Researcher: What surface does this nanobody cover on the target, a Fis family transcriptional regulator from Cupriavidus?

Target sequence: MARSKRPRKQYRPKHINPGAIVDAFAARLPMAVDKQQDVSLVAHQSLTALTQGKGSDFDVGCLAVAMNLSMLLSEIGVGREYLSIAIAGQEAVMRCKARAERTGKWGLDGPGIAAIEQAIDLHDQQLEIATQAQMSAVLREMNRRKANPEHVFRVEKENA

Starting nanobody: QVQLQESGGGLVQAGGSLRLSCAASGSIFSYYDMGWYRQAPGKEREQVAGINILGDTNYADSVKGRFTISRDNDTVYLQMNSLKPEDTAVYYCAAENGGLPGLGITTRYWGQGTQVTVSS

Folding the sequences together gives this model.
């Protein structure tokens, strides 16, 4: 049940329906609802796994992307008023990583669980209104920032 | 444990086609970009195709127009047409999440590889 902290919507898309430009038209729409649901499911499952002590670096990676997407979407105007919620989620993920580096165990503290719950709720609402073009733009920006290795800890995993 | 399993490699004549598959087990990769890499003996591993979480694709110039990447939830495919002897390599599936400001975590998972050999 979606409640409470719905981000402010920026606009209702204007639809143009010439058959020859369907791909350009689709870029002005949000992701398909089933895709939104798949993305949201993974974020919630990762939070649950980490809360139960059954999570791994995979789950932290999923939450990191979700929080980063939420932060970047907020920065470009999709839920701008809620940027601090996205940042608090990012900080909770970083605390989880720092704990894992000390202990070898992936888990969230109580404040981290609460922060990420709020940030996932924001993220879900942003997915409903962000266009595919906006999503592509923030994905490109994430890739651009990732190219600066001083800000990225890279982990390579082979099948065991 | 997250695992990626490639299949579909083999021996094929030049001009032929192969379809590689990569099945993910243990997790759904909705927040991960997927890709295919290849490594010929004595050469560095190179990306040949990628597909992001929105389905946008990219290709190395050497395979553009001949190879097609696609994904279906937890399975990623590489359709390879008009194969050339220089495409001979071990092909690896990979999944990678993005790293970001305030977060320094990028994890890349690799499959075991599948051999593709293109004979003259």
């Amino acid at each position: 049940m979606a409640r409470s902290k719905r981000p402010r919507k920026q606009y209702r898309p204007k639809h143009i329906n010439p058959g020859a430009i369907v791909d350009a038209f689709a870029a002005r729409l949000p992701m398909a609802v089933d895709k939104q649901q798949d993305v949201s499911l993974v974020a919630h499952q990762s939070l649950t796994a980490l809360t139960q002590g059954k999570g791994s670096d995979f789950d932290v990676g999923c939450l990191a992307v979700a929080m980063n997407l939420s932060m970047l979407l907020s920065e470009i105007g999709v839920g701008r008023e809620y940027l601090s919620i996205a940042i608090a989620g990012q900080e909770a993920v970083m605390r989880c990583k720092a704990r894992a580096e000390r202990t070898g165990k992936w888990g969230l503290d109580g404040p981290g669980i609460a922060a990420i719950e709020q940030a996932i709720d924001l993220h879900d609402q942003q997915l409903e209104i962000a266009t595919q073009a906006q999503m592509s733009a923030v994905l490109r920006e994430m890739n651009r920032r990732k190219a600066n290795p001083e800000h990225v800890f890279r982990v390579e995993k082979e099948n065991a | 444990q997250v695992q990626l399993q490639e299949s579909g490699g083999g021996l094929v004549q030049a001009g032929g086609s192969l379809r590689l598959s990569c099945a993910a087990s243990g997790s759904i990769f909705s927040y991960y970009d997927m890709g295919w890499y290849r490594q010929a003996p004595g050469k560095e591993r190179e990306q040949v195709a990628g597909i992001n979480i929105l389905g946008d694709t990219n290709y190395a110039d050497s395979v553009k127009g001949r190879f097609t990447i696609s994904r279906d939830n937890d399975t990623v495919y590489l359709q390879m047409n008009s194969l050339k002897p220089e495409d001979t390599a071990v092909y690896y599936c990979a999944a990678e999440n993005g790293g970001l400001p305030g977060l320094g975590i990028t994890t890349r998972y690799w499959g075991q590889g599948t051999q593709v050999t293109v004979s003259s």

Modeller: It covers a largely hydrophobic stretch of helices and a strand near the C-terminus. CDR1 lies against the helical surface around the target's V39, F58 and V65, while CDR2 reaches M135 and L139. CDR3 touches the helices too, then pairs with the strand running from F153 to E158. Numbering is sequential along each chain, with no antibody scheme. Every structure and binding effect here comes from a computer prediction of the interface, not from measurement.

Researcher: Each round is compared with the baseline, the best design so far. What does the binder substitution Y32->F do?

Modeller: It gives a poorer predicted binder. In CDR1, Y32 packs against the target's F58 and C62 and hydrogen-bonds to the F58 backbone. Phenylalanine keeps the ring without the hydroxyl, and the complex cannot be placed reliably. The hydroxyl may therefore help seat the loop.

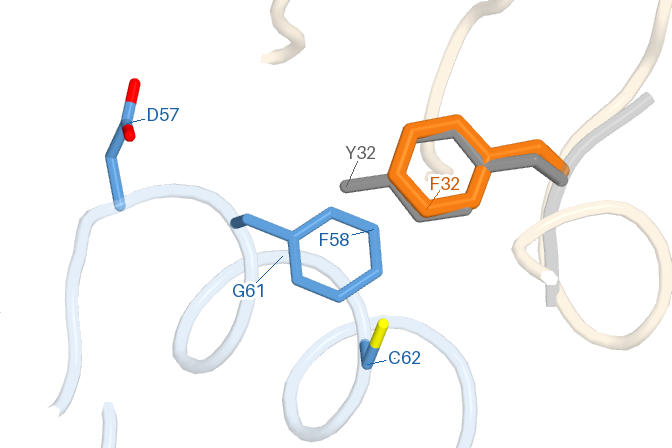
Y32->F beside target D57, F58, G61 and C62, with the old side chain gray, the new one orange and target residues blue. Dashes in these pictures mark polar contacts in a single prediction; the description keeps to bonds found in a majority of the models.

Researcher: And next door, Y31->I?

Modeller: That too is a poorer predicted binder. Y31 nestles among the target's V39, V42, A43, C62, V65, A66 and L69, with hydrogen bonds to H123 and the V39 backbone. The isoleucine variant has no dependable binding geometry. It is hydrophobic, but presumably lacks the reach and polar tip this pocket suits.

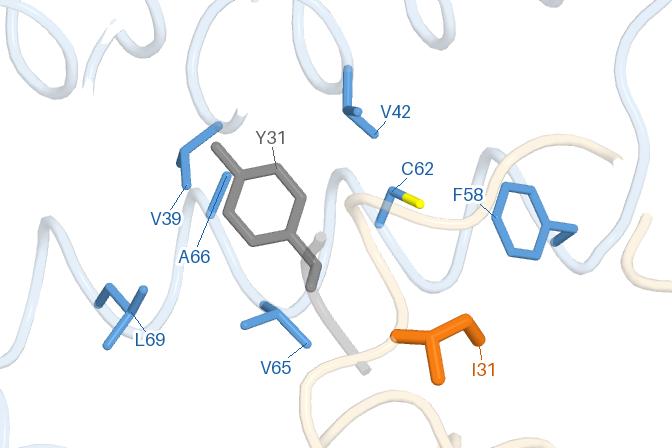
Y31->I laid onto the earlier design's pose, near target V39, V42, C62 and V65.

Researcher: What about Y31->G together with G99->S in CDR3?

Modeller: The pair makes a far poorer predicted binder, with no trustworthy arrangement to inspect. G99 only grazes the target's M142 and K146, whereas Y31 fills a pocket. Losing the ring is the likelier cause, though this round cannot separate the substitutions.

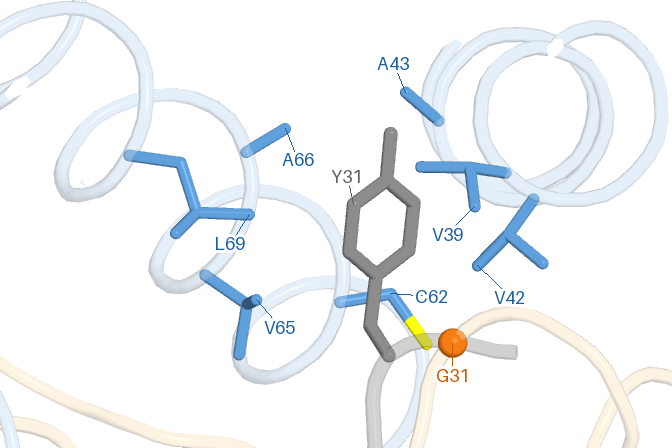
Y31->G among target V39, V42, A43, C62 and V65.

Researcher: Over in CDR2, how does I53->T fare?

Modeller: The result is a poorer predicted binder. I53 rests against the target's L139, and with threonine the binder's position becomes uncertain. A smaller, more polar side chain is probably a weaker partner for that leucine.

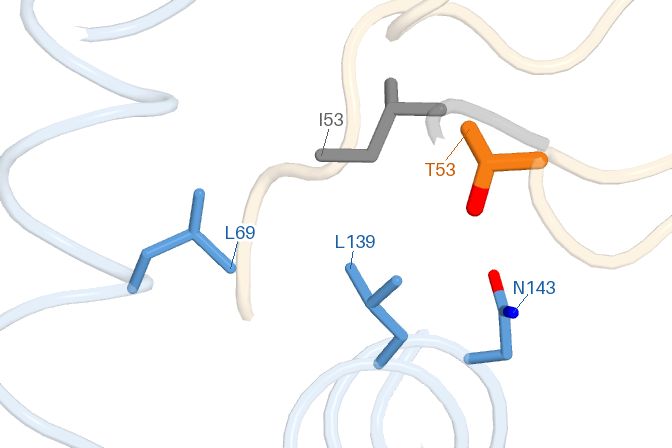
I53->T near target L69, L139 and N143.

Researcher: What happens with F29->I in CDR1?

Modeller: It is a much poorer predicted binder. F29 leans on the target's F58, and the variant finds no convincing placement. That contact alone hardly explains so large a drop; the ring might also support the shape of CDR1.

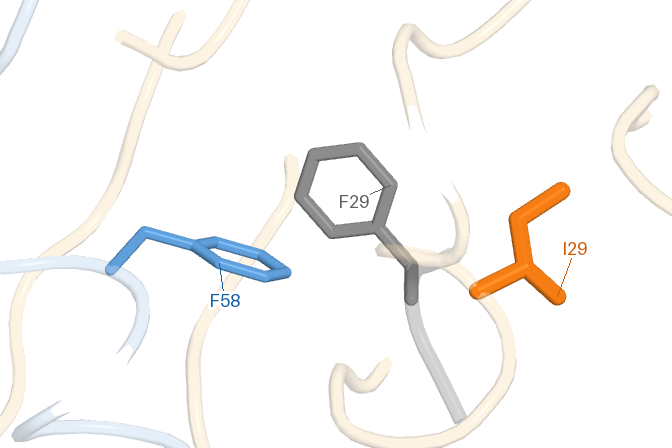
F29->I laid onto the earlier design's pose, beside target F58.

Researcher: And L54->F in CDR2?

Modeller: Phenylalanine there makes a poorer predicted binder. L54 fits against the target's M31, M135, S136 and L139, while the variant cannot be positioned with confidence. Both side chains are hydrophobic, so I suspect the broad, flat ring is the wrong shape for this patch.

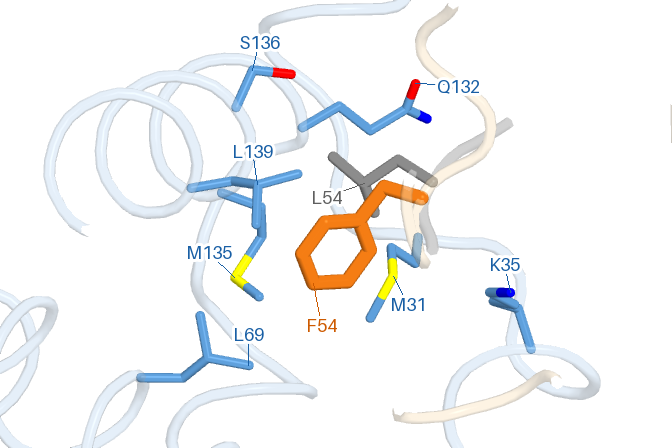
L54->F among target M31, M135, S136 and L139.

Researcher: In CDR3, what comes of T106->Y?

Modeller: A far better predicted binder, which becomes the baseline. T106 makes backbone hydrogen bonds with the target's F153 and V155 and packs against R154. Tyrosine preserves all that and also reaches V152, so it plausibly covers more of the strand's face. Elsewhere, binder Y31 stops packing against H123, though their hydrogen bond stays, and binder Q112 loses touch with N159.

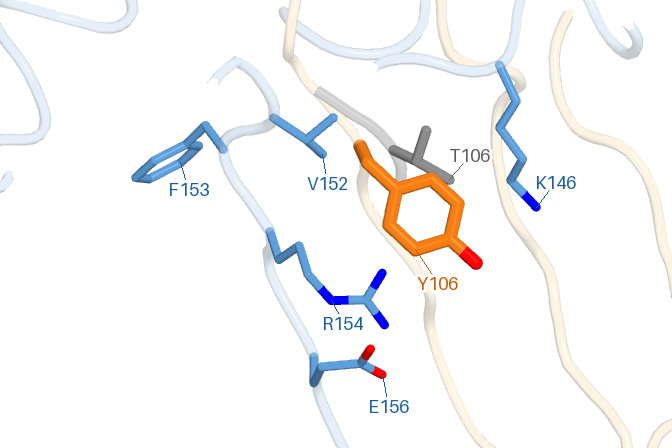
T106->Y beside target K146, V152, F153 and R154.

Researcher: With Y106 in place, how does Y31->S do?

Modeller: It yields a far poorer predicted binder, and no reliable complex emerges. Serine has a hydroxyl, but is probably too short to reach the target's H123 and V39 backbone as tyrosine does, or to fill the space beside V42 and V65.

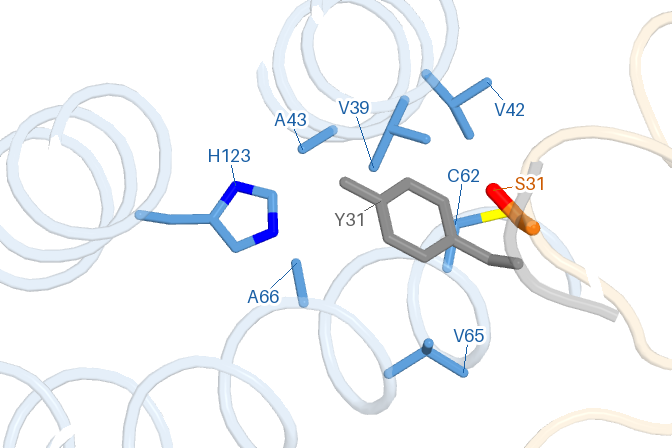
Y31->S among target V39, V42, V65 and H123.

Researcher: And Y31->K?

Modeller: This is also a much poorer predicted binder, again without a credible placement. Lysine has length, but it would bring a charge among the valines and alanines that surround the tyrosine ring. The pocket seems to need aromatic bulk as well as reach.

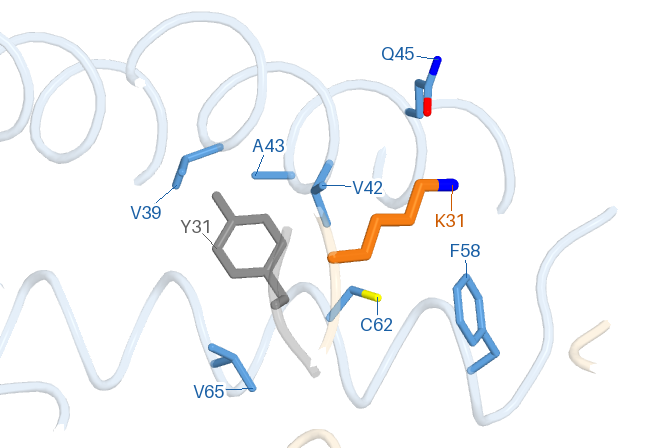
Y31->K near target V39, V42, A43 and V65.

Researcher: What do L100->I and R108->S do together in CDR3?

Modeller: They produce a better predicted binder, and both enter the baseline. I100 keeps leucine's contacts with the target's N68, L72 and R145 but lets go of M142. S108 keeps the backbone hydrogen bonds to V155 and K157. It gives up arginine's packing and salt bridge with E156, but also removes a positive charge close to the target's R154. Relieving that repulsion may help, although neither substitution can be credited separately.

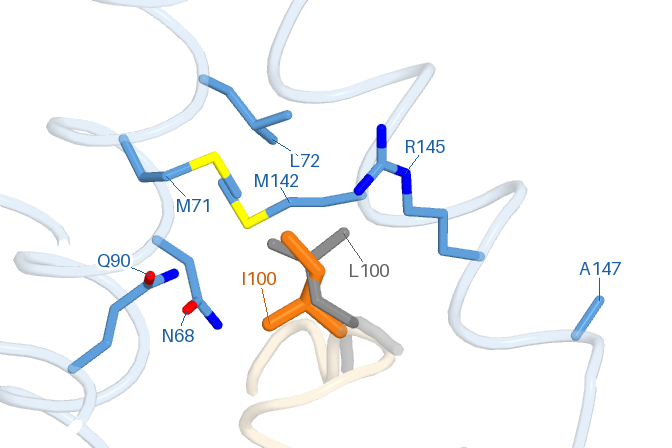
L100->I near target N68, L72, M142 and R145.

Researcher: In the same loop, what about G102->R?

Modeller: That makes a better predicted binder and is carried forward. G102 only brushes the target's M94 and H151, the arginine has no persistent partner on the target, and binder I100 loses its contact with L72. The contacts do not explain this gain.

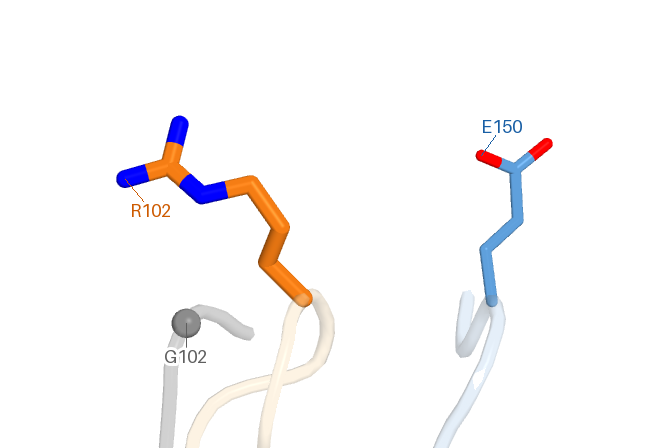
G102->R shown with target E150.

Researcher: Suppose Y31->G is combined with I100->G?

Modeller: Then we have a far poorer predicted binder. G31 merely skims the target's V42 and V65, and G100 trades packing against N68 for faint contact with N68, H151 and F153. Binder S30 also leaves V39 and V42, and binder N97 loses its backbone hydrogen bond to K146, although Y32 regains a bond to the F58 backbone that the baseline lacks. Stripping both side chains probably leaves the helices poorly covered, but their shares of the loss are unknown.

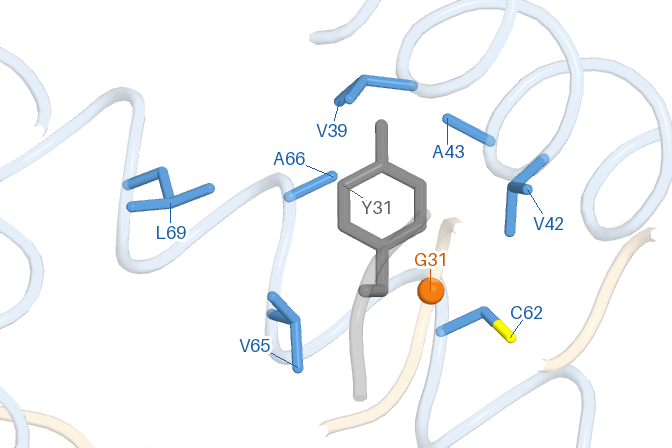
Y31->G with target V39, V42, V65 and L69.

Researcher: Toward the end of CDR3, how does Y109->R turn out?

Modeller: It is a much poorer predicted binder. Y109 packs against the target's D57, F58 and K157, and hydrogen-bonds to D57 and the F58 backbone. With arginine, the binding geometry is unresolved. It could in principle pair with D57, but likely cannot replace a ring lying where helix and strand meet.

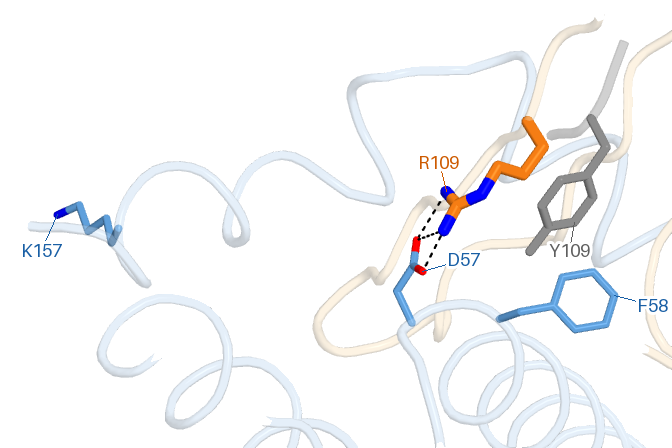
Y109->R beside target D57, F58 and K157.

Researcher: And G104->L with Y109->V?

Modeller: Together they give a far poorer predicted binder that cannot be placed with any certainty. G104 makes a backbone hydrogen bond with the target's F153, where leucine might crowd the strand pairing. Valine lacks the ring and hydroxyl that Y109 presents to D57 and F58. Either could be responsible, or both.

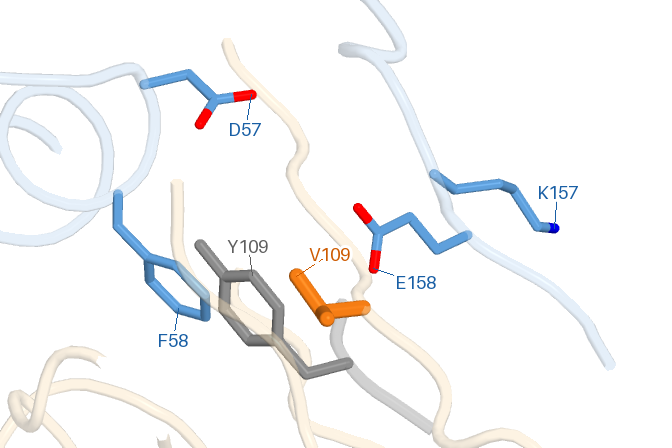
Y109->V near target D57, F58, K157 and E158.

Researcher: What is the effect of Y32->F plus Y106->R?

Modeller: The predicted binder is far poorer, and it shifts on the target. F32 still packs against F58, G61 and C62, and adds V65. R106, however, loses tyrosine's packing on K146, V152 and R154 and its backbone bonds to F153 and V155, only grazing D57 and K97. CDR1 rearranges too: S27 picks up the target's D38, I28 moves from F58 to V42, and S30 loses its packing. Arginine may be repelled by K146 and R154, but Y32->F was unfavorable alone earlier, so both may contribute.

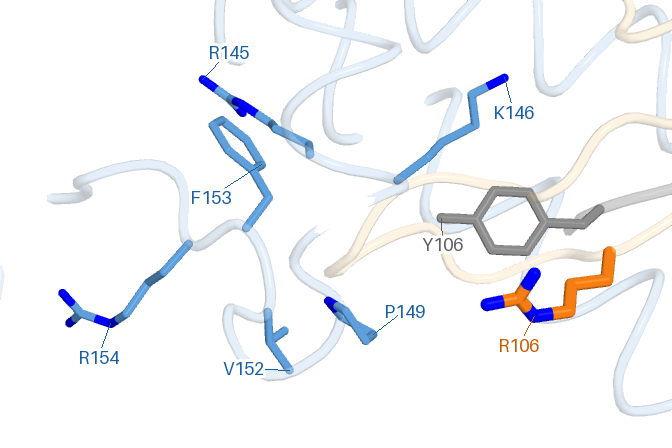
Y106->R with target K146, V152, F153 and R154.

Researcher: How does L54->F behave on the current baseline?

Modeller: Here it makes a far poorer predicted binder. The ring contacts the target's M31, M135 and L139, but not S136 as leucine does. A new salt bridge between binder framework R45 and target E156 does not make up for it. Poor shape fit remains plausible, though these modest contact changes leave the size of the drop unexplained.

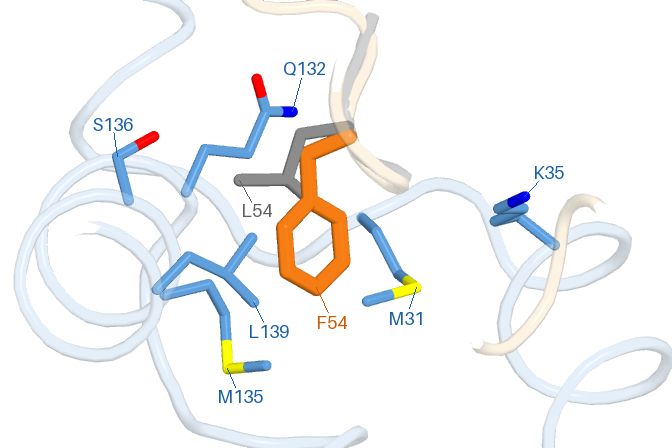
L54->F near target M31, M135, S136 and L139.

Researcher: What about Y106->F with S108->F?

Modeller: That combination is a much poorer predicted binder. Both positions keep their backbone bonds to the strand, and F106 still packs against the target's K146, V152 and R154, while F108 adds no packing. Farther away, binder D56 loses its hydrogen bond to S136, Y32 leaves G61, and the contacts of S27, I28 and Y31 reshuffle. The missing hydroxyl or an exposed ring at 108 could be costly, but the contacts do not settle which.

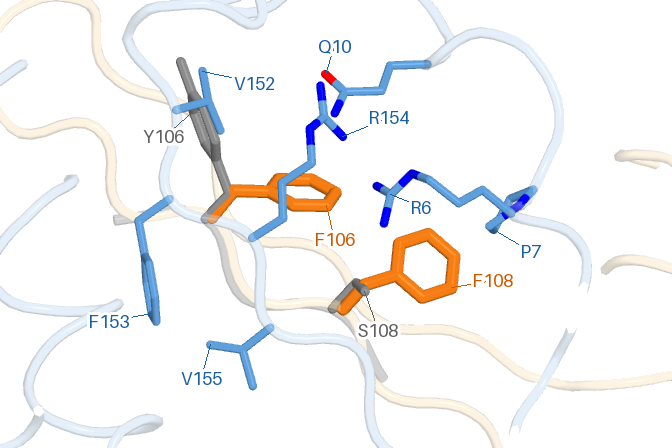
Y106->F and S108->F with target V152, F153, R154 and V155, and R6, P7 and Q10.

Researcher: And Y32->N?

Modeller: Asparagine leaves a far poorer predicted binder, with no well-defined complex. In this baseline Y32 packs against the target's F58, G61 and C62, which a short polar side chain would probably cover badly. With phenylalanine also unfavorable earlier, the position appears to prefer the whole tyrosine, even though its hydrogen bond comes and goes.

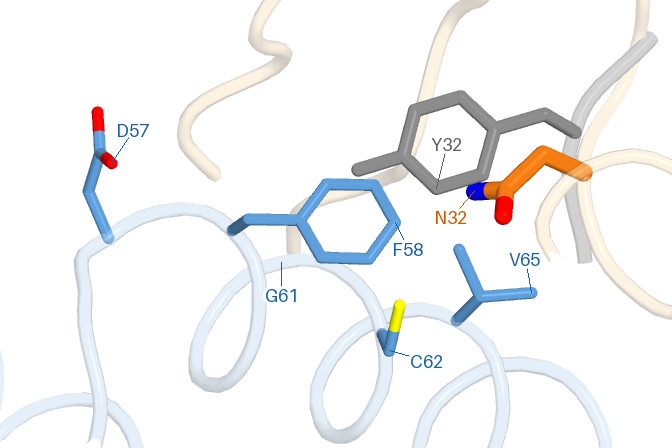
Y32->N beside target F58, G61, C62 and V65.

Researcher: Which design comes out best overall?

Modeller: The one carrying L100->I, G102->R, T106->Y and R108->S, all in CDR3. It is a far better predicted binder than the start, and its interface is modelled with confidence.

Final nanobody: QVQLQESGGGLVQAGGSLRLSCAASGSIFSYYDMGWYRQAPGKEREQVAGINILGDTNYADSVKGRFTISRDNDTVYLQMNSLKPEDTAVYYCAAENGGIPRLGIYTSYWGQGTQVTVSS

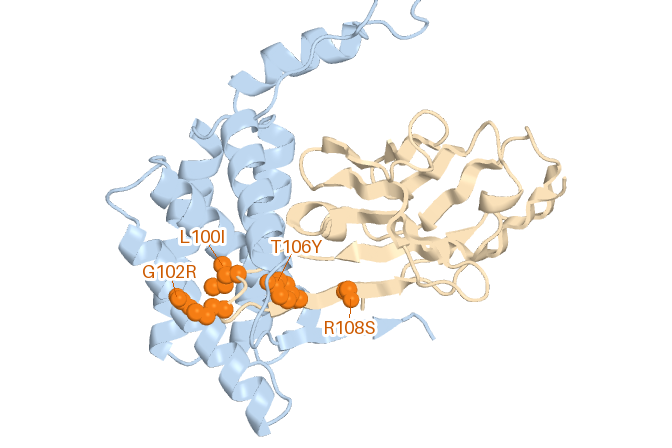
The whole final complex, with the target pale blue, the binder pale orange and side chains that differ from the start as orange spheres.

Researcher: So what does this target want from a binder?

Modeller: The predictions favor aromatic anchors on the helices and backbone pairing along the strand. On the binder, that means tyrosine at 31 to fill the pocket around the target's V39, V42 and V65 and hydrogen-bond to H123. Around the target's F58, they favor tyrosines at 32 and 109, and phenylalanine over isoleucine at 29. Near L139, they prefer the aliphatic I53 and L54.

Along the target's strand, binder G104, Y106, S108 and W110 supply the backbone hydrogen bonds, and tyrosine at 106, covering V152 and R154, brings the clearest gain. I100 and S108 are supported only as a pair, and the benefit of R102 is unexplained.

The predictions argue against small, aliphatic or charged replacements for Y31, trimming Y32, arginine at 109, threonine at 53 and phenylalanine at 54. Positive charge near the target's R154 and extra bulk at binder positions 104 or 108 also look unfavorable, though that evidence comes only from paired substitutions.